# Redesigning a minibinder for Cuniculiplasma riboflavin kinase

A lysine on one helix of the target, riboflavin kinase from Cuniculiplasma, offers two things to a binder: a long hydrocarbon stem to pack against and a positively charged tip. Proline and valines share that helix, and a loop with two aspartates lies nearby.

Target sequence: MVLIKKEDSLSFDEYGALKTLARIKKKHGSIRLSSSELGEMLLASQQTASRLLIKMEERGFIKRVLTGKKQNITLEEKGINALYEEMAELSDLLGIMENFSISGTVSSGLGEGRYYVSKKPYVVQFSEKLGIIPYPGTLNVKILSEDESKLRMLRANEGILIEGFESDDRTYGDVKAFGCRIKNVECAAIFPYRSVYKDIIEIISSEYLREKLSLNDGDLVKIDFTIRN

Starting binder, 78 residues: MSIAMEEYVKLGKLEKEAKEGGPEAMKEYLKQMLEVLKEFKEEIKKVKDPGQKKLRIKLFKHFYKDYLKEKEEYEKEQ

The two are predicted to dock like this:
Amino acid sequence: MVLIKKEDSLSFDEYGALKTLARIKKKHGSIRLSSSELGEMLLASQQTASRLLIKMEERGFIKRVLTGKKQNITLEEKGINALYEEMAELSDLLGIMENFSISGTVSSGLGEGRYYVSKKPYVVQFSEKLGIIPYPGTLNVKILSEDESKLRMLRANEGILIEGFESDDRTYGDVKAFGCRIKNVECAAIFPYRSVYKDIIEIISSEYLREKLSLNDGDLVKIDFTIRN
Amino acid sequence: MSIAMEEYVKLGKLEKEAKEGGPEAMKEYLKQMLEVLKEFKEEIKKVKDPGQKKLRIKLFKHFYKDYLKEKEEYEKEQ
Repeated sequence: MVLIKKEDSLSFDEYGALKTLARIKKKHGSIRLSSSELGEMLLASQQTASRLLIKMEERGFIKRVLTGKKQNITLEEKGINALYEEMAELSDLLGIMENFSISGTVSSGLGEGRYYVSKKPYVVQFSEKLGIIPYPGTLNVKILSEDESKLRMLRANEGILIEGFESDDRTYGDVKAFGCRIKNVECAAIFPYRSVYKDIIEIISSEYLREKLSLNDGDLVKIDFTIRN
Repeated sequence: MSIAMEEYVKLGKLEKEAKEGGPEAMKEYLKQMLEVLKEFKEEIKKVKDPGQKKLRIKLFKHFYKDYLKEKEEYEKEQ
């Protein structure tokens, strides 16, 4: 069970408003409107639209700059991610299967993945749920900027839950995993629950990927995903 | 999840207490760890799907190697 998804859920009205703002940005390149104009678009009063904008700003979905009677609105990272989560949910409900690739460069890691992916409770679950007995370490891939939207989409999916545990006075959190391939090697991309929003994907495999694929830091790799909804 | 691997995970959470409990506690921990690995080996014999059986044999070998390493370290301290 993913522990935090409900705190970031959009209300019905917030979803409608965020989607409308995104539509305006797509059509015009920027978002500038009055609360009255937003209200008309949402079939709601100006007062309702105004309170909704304030609430969404307080929740960190948008930022607003008032200029006269109108507002310049920026969709914040949290708001953009909330829309990706709605898209992922719709894809799941409609049974849409997604095939896509994310490209990046091999990053010189700190070896942090080696330590936590080798813990017994994780290894058993990686084996049972993904068919992977991880080589002790992760291949860290810094994702190309043009693939950021694909990374956001991937992260918004539910994935395979690898349950956290407590050991040695430490808490090891939940990890979300997705099966993938690099060339023809079976892998999984893993996302620890407390992972900061970075442009790095940690990859596990039963193979030592650097050796198996002759990879060095800075090498370009393509990670192939299939999301079955 | 196999019953033996559920026990193995549960046992692994006691490693720190075993080390802090001294040599006799650690000896008992290693004994229990081996017993669970033997149970897992017996479960594997009953697996019918060849792909699943192969994966579980690899997992057994992985954890048995860890056990041997811990046992060797314990014996070195004796």

All structures and outcomes here are a computer model's predictions, and none is an experimental observation.

That lysine is the target's K120. At the start, the binder's first helix lays M5, Y8 and V9 across target K120, P121 and V124, while binder K16 forms a salt bridge with target D169. From the third helix, L55, L59, H62 and F63 cover a stretch of the target from K120 to I133. Every replacement is in the binder, and each trial is built on and compared with the running best, initially the starting design.

1. What do L59→R, H62→F and E70→K, all in the third helix, do to the design? It ranks far worse, and they are discarded. Beforehand, L59 rests on target S127 and I133, H62 also touches I133, and E70 grazes target K120. The variant has no reliable predicted placement, so its contacts cannot be read. Arginine may suit the greasy I133 surface poorly, and K70 may repel K120, but neither idea is tested alone.

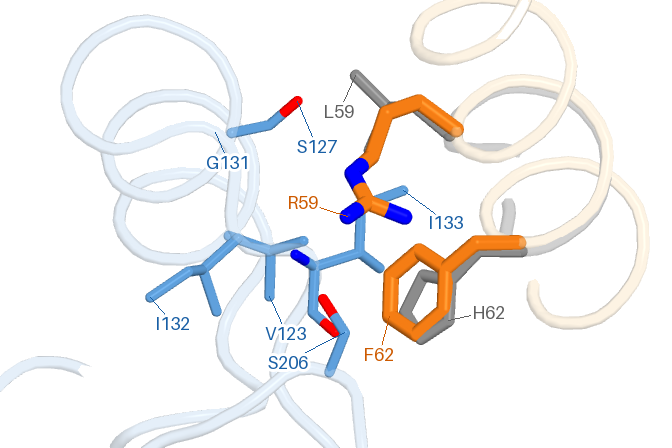
L59→R and H62→F on the earlier pose near target V123, S127 and I133, with old side chains gray, new ones orange and target residues blue. Each close-up shows one of several predicted models, with close polar atoms joined by dashes; the description keeps to bonds found in a majority of the models.

2. How does the binder fare with E15→Y, L59→I and F63→D? Far worse again, so the starting design remains the running best. E15 only brushes target K120, L59 sits on S127 and I133, and F63 covers K120, V123 and V124. The model cannot settle on a complex for the variant. Exchanging a large nonpolar ring for a small charged group beside two valines is a plausible cause, though the other replacements may contribute.

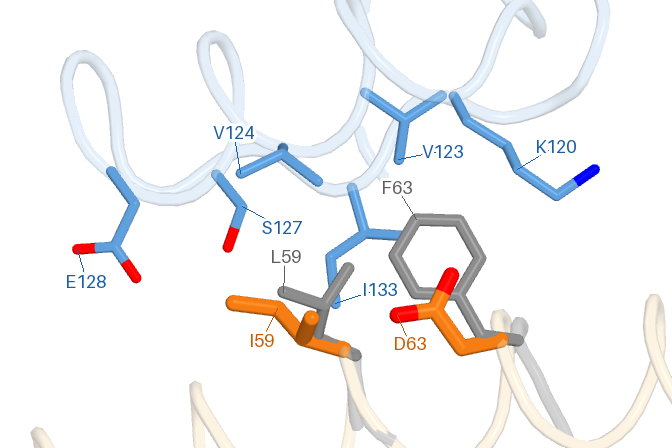
L59→I and F63→D on the earlier pose, near target K120, V123, V124, S127 and I133.

3. What follows from K16→D, E17→A and E20→K in the first helix? The design ranks better and becomes the running best, carrying all three forward. Position 16 switches partners: the lysine pairs with target D169, whereas the aspartate pairs with target K119, despite lying close to the like-charged D169. Positions 17 and 20 make no lasting contact before or after. Elsewhere, binder M5 and Y8 gain packing on target P121, while L55 leaves G131. The new salt bridge may help, as may removing two glutamates near an acidic loop, but the credit belongs to the set.

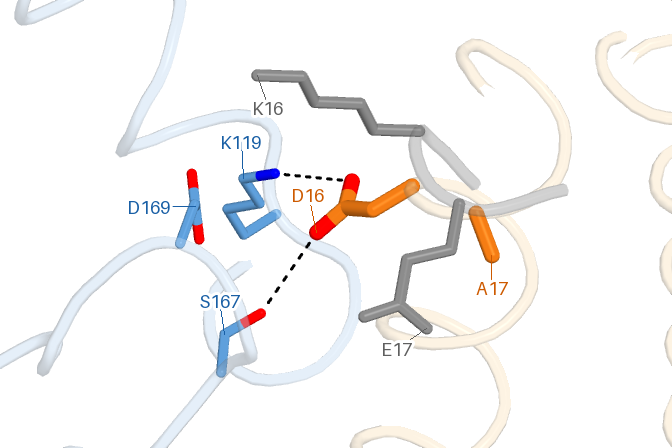
K16→D and E17→A near target K119, S167 and D169, with the old binder laid onto the new pose.

4. Where do K13→R, E15→Q and D16→Y leave the design? They leave it ranking far worse and are dropped. In the running best, E15 and D16 form salt bridges with target K120 and K119 respectively. Both bridges disappear and the binder shifts: Q15 skims target D168, and Y16 lies against D168 and D169. R13 trades the lysine's packing on S167 and D168 for a backbone hydrogen bond to D168. The new loop contacts apparently cannot make up for the lost charge pairs.

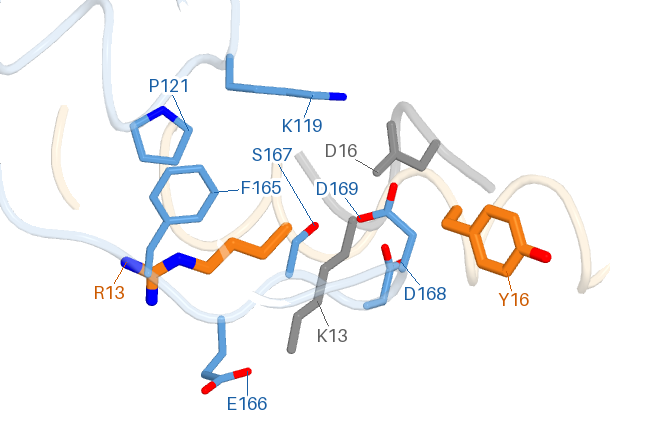
K13→R and D16→Y among target K119, F165, S167, D168 and D169.

5. What is the effect of M5→R, V9→S and E15→K? The ranking is far worse, and the running best stands. R5 keeps the methionine's contacts with target P121 and Q125 and adds a salt bridge to E163. S9 hydrogen-bonds to the backbone of target E166 but gives up the valine's packing on P121 and F165. K15 cannot pair with target K120 as the glutamate does, and binder D16 loses K119 too. The added polar contacts seem a poor exchange for nonpolar packing and both lysine pairings.

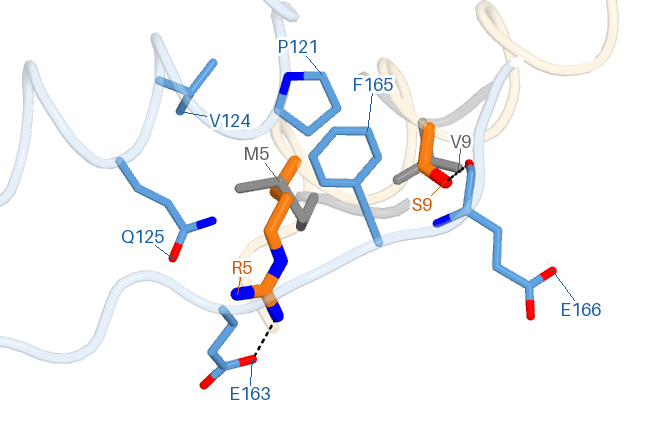
M5→R and V9→S near target P121, V124, Q125, E163, F165 and E166.

6. What happens with Y8→L alone? The design ranks better, and L8 joins the running best. Tyrosine packs on target P121 and V124, while leucine hardly reaches V124, so the gain is unlikely to come from its own contact. Its neighbors rearrange: binder M5 moves from P121 and Q125 to E128, V9 moves from F165 to V124, and K13 gains F165. The smaller side chain probably lets the first helix seat itself more favorably.

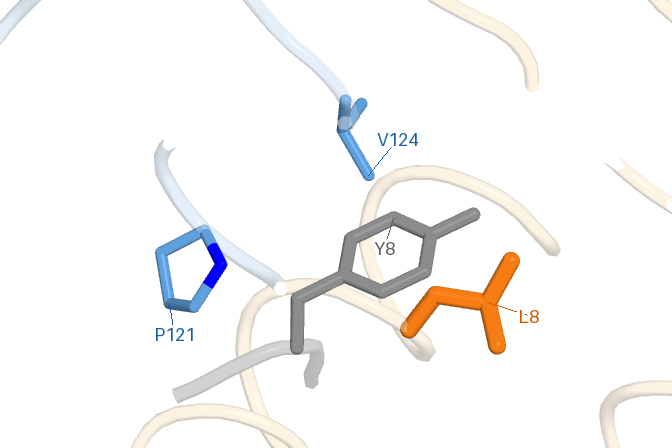
Y8→L beside target P121 and V124.

7. Does M33→Y, in the second helix, alter the ranking? Not appreciably, and M33 stays. Methionine and tyrosine both lie against target K120, and the variant adds a hydrogen bond from binder Y29 to that lysine. Either side chain seems able to provide a surface for it, and the extra bond brings no evident benefit.

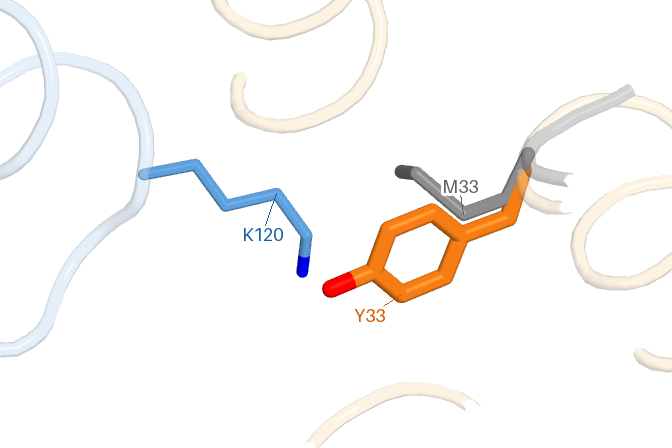
M33→Y beside target K120.

8. How does L8→I compare with the running best? The two rank about level, so leucine is retained. Isoleucine packs on target K120, where leucine only glances off V124. Both are nonpolar and smaller than tyrosine, which fits the idea that modest size matters more here than the particular contact.

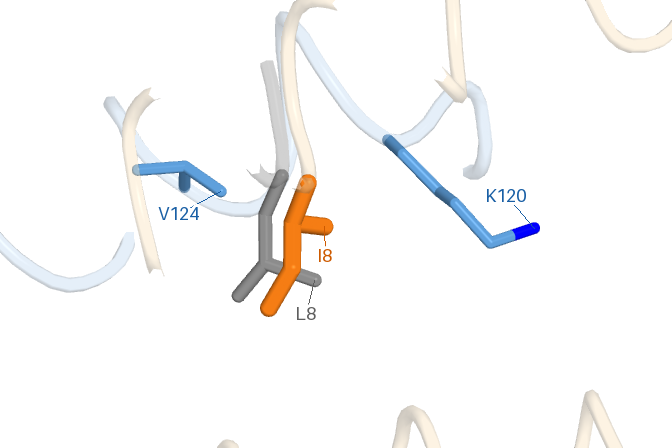
L8→I near target K120 and V124.

9. What comes of M5→V? The ranking barely moves, and the replacement is not kept. Methionine spans target V124 and E128, while the shorter valine touches only E128, which binder M1 now also reaches. The contact from position 5 to V124 appears dispensable, perhaps because binder V9 and F63 also cover that residue.

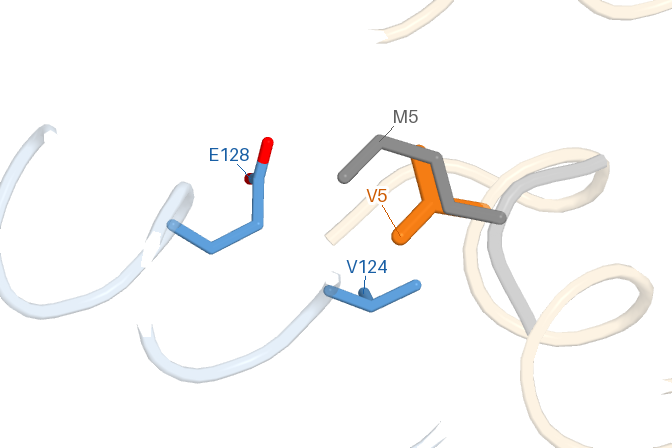
M5→V near target V124 and E128.

10. What about E15→N, M33→K and L55→H, one in each helix? This variant ranks far worse and is set aside. In the running best, E15 pairs with target K120, M33 packs on it, and L55 lies over target G131. No dependable arrangement is predicted afterward. Removing a negative charge beside K120 while adding a positive one could be the trouble, although the more polar histidine at 55 cannot be excluded.

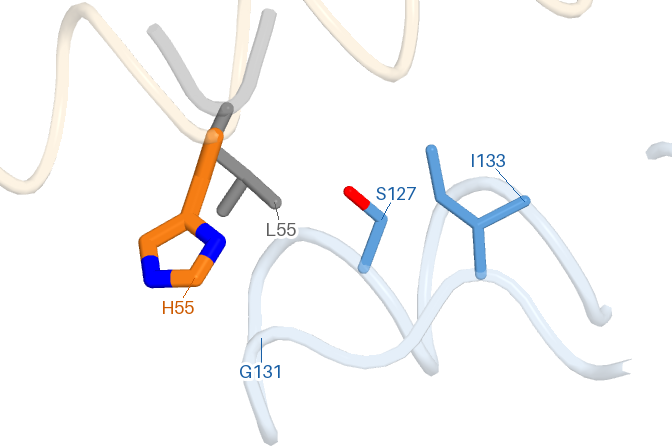
L55→H near target S127, G131 and I133.

11. How do M33→D, K58→T and E70→Q turn out? They rank much the same as the running best, which is kept. D33 turns a packing contact with target K120 into a salt bridge, while Q70 loses the glutamate's bridge to that lysine, and binder E15 and D66 lose theirs. T58 rests on target I133, which the lysine scarcely reaches. This suggests that K120 can take its acidic partner from different positions, though the added packing may also compensate.

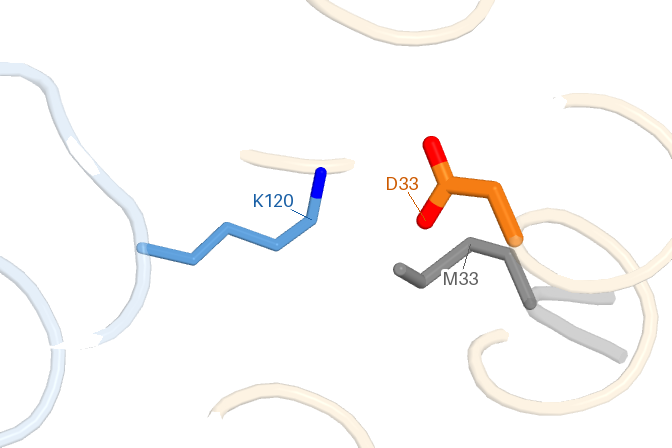
M33→D beside target K120.

12. What results from M5→R, D16→E and L55→K? A far worse ranking, so none is adopted. R5 leaves target V124 and E128 for a salt bridge with E163 and a hydrogen bond to the backbone of G164. E16 still pairs with target K119 but lacks the hydrogen bonds that D16 makes to S167 and Y172 in the running best. K55 gives up G131 and just brushes S127, and binder K20 loses a salt bridge to target D168. Aspartate's shorter reach may be what satisfies several partners at once, but the two new positive charges are suspects too.

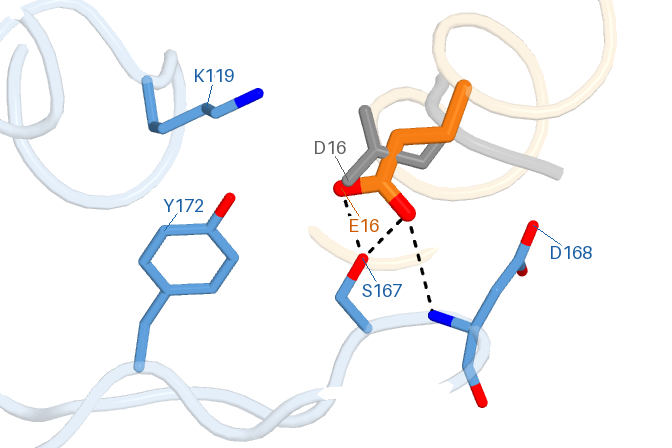
D16→E near target K119, S167, D168 and Y172.

13. Does V9→I make a difference? The ranking is essentially unchanged, and valine remains. Both branched, nonpolar side chains pack on target P121 and V124. There seems to be room for an extra carbon, but it finds no new partner.

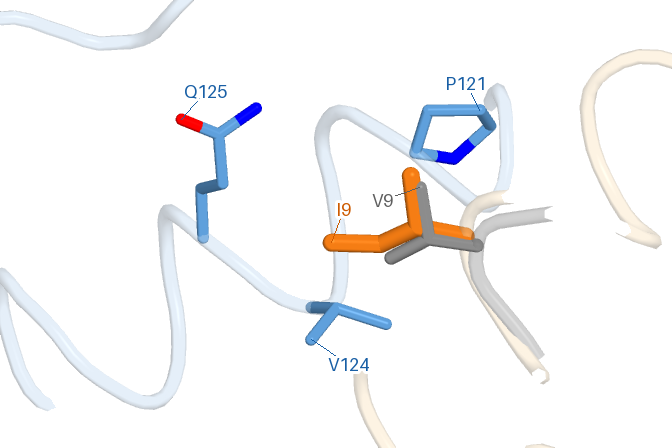
V9→I near target P121, V124 and Q125.

14. What does E35→K do in the second helix? It leaves the design ranking about where it was and is not carried forward. Neither side chain has a persistent contact with the target, which probably explains why even a reversal of charge matters so little.

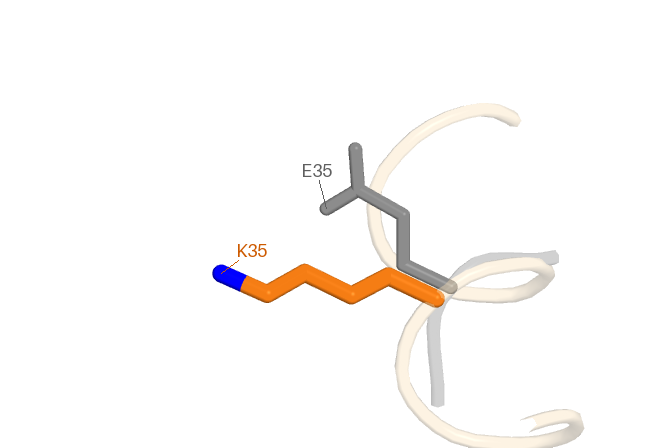
E35→K, with no target residue close enough to draw.

15. How does the design respond to I3→E, near the start of the first helix? It ranks roughly the same, and I3 stays. Neither isoleucine nor glutamate steadily touches the target, so this position appears to be outside the interface and tolerant of charge.

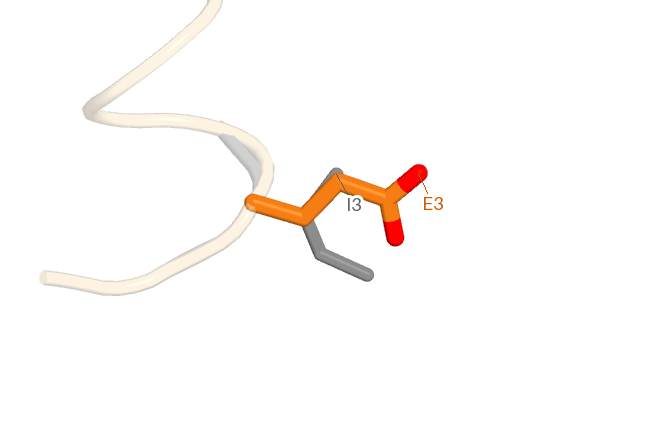
I3→E, with no target residue within drawing range.

16. What do Y29→D, R56→Y and E70→Y bring? The design ranks far worse, and the running best holds. R56's salt bridge with target E128 becomes a hydrogen bond from tyrosine. Y70 loses the bridge to target K120, and D29 fails to engage that lysine, which Y29 lightly touches. Binder M5, V9 and K13 also lose packing contacts. Since E70 is replaced without net cost in trial 11, the loss may reflect the weakened E128 pairing, or the lack of a substitute partner for K120.

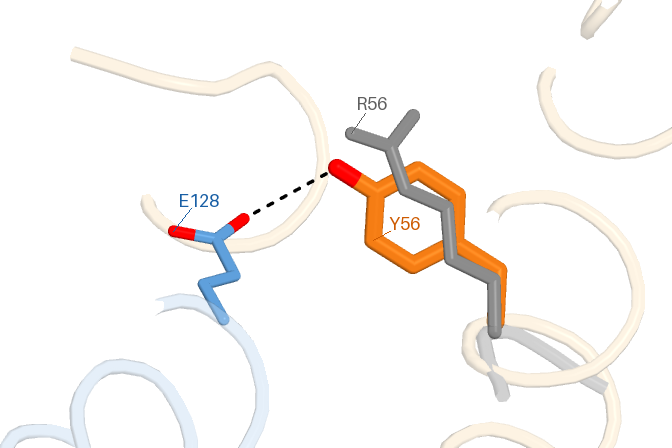
R56→Y beside target E128.

17. What is the outcome of K13→I? The ranking shows no real change, so K13 is retained. Both residues pack on target F165 and make a backbone hydrogen bond to S167, and isoleucine also packs on S167. The position seems to contribute through its backbone and hydrocarbon surface, with little need for a charge.

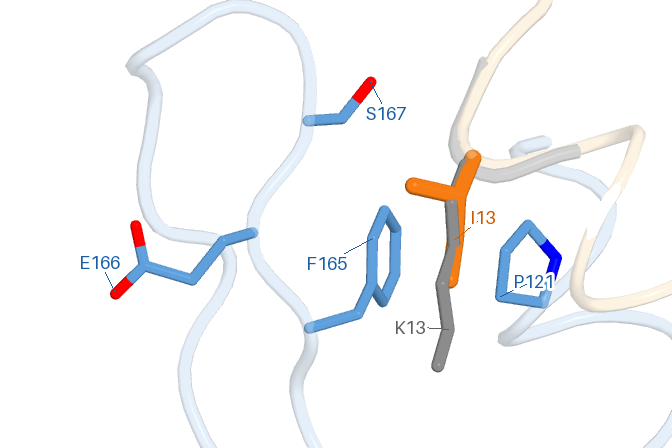
K13→I near target P121, F165, E166 and S167.

The best design overall comes from trial 6 and carries Y8→L, K16→D, E17→A and E20→K. It ranks far better than the start, and its interface is predicted with confidence. In that model, A17 and K20 both rest against target D168, with K20 forming a salt bridge.

Final binder: MSIAMEELVKLGKLEDAAKKGGPEAMKEYLKQMLEVLKEFKEEIKKVKDPGQKKLRIKLFKHFYKDYLKEKEEYEKEQ

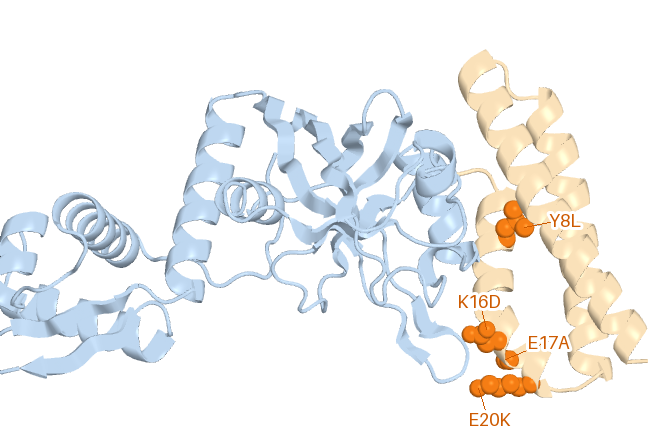
The final complex, with the target pale blue, the binder pale orange and side chains that differ from the start as orange spheres.

For this target, the predictions favor a nonpolar core bordered by matched charges. Binder V9 and F63 cover the target helix around P121, V123 and V124, while L55, L59 and H62 extend the packing toward G131 and I133. Position 8 does better with leucine or isoleucine than with tyrosine. Valine serves as well as methionine at 5, and isoleucine as well as valine at 9 or lysine at 13.

Around that core, the models favor acidic partners for the target's lysines: E15, D66 and E70 for K120, with some freedom in placement, and a short aspartate at 16 to meet K119, S167 and Y172. Binder K20 and R56 supply positive partners for target D168 and E128.

The predictions argue against positive charges near K120, against removing its acidic partners without a substitute, and against charged or polar side chains at 5, 9, 55, 59 and 63. These cautions come from combined replacements, so they identify risky patterns without establishing the cost of any single residue.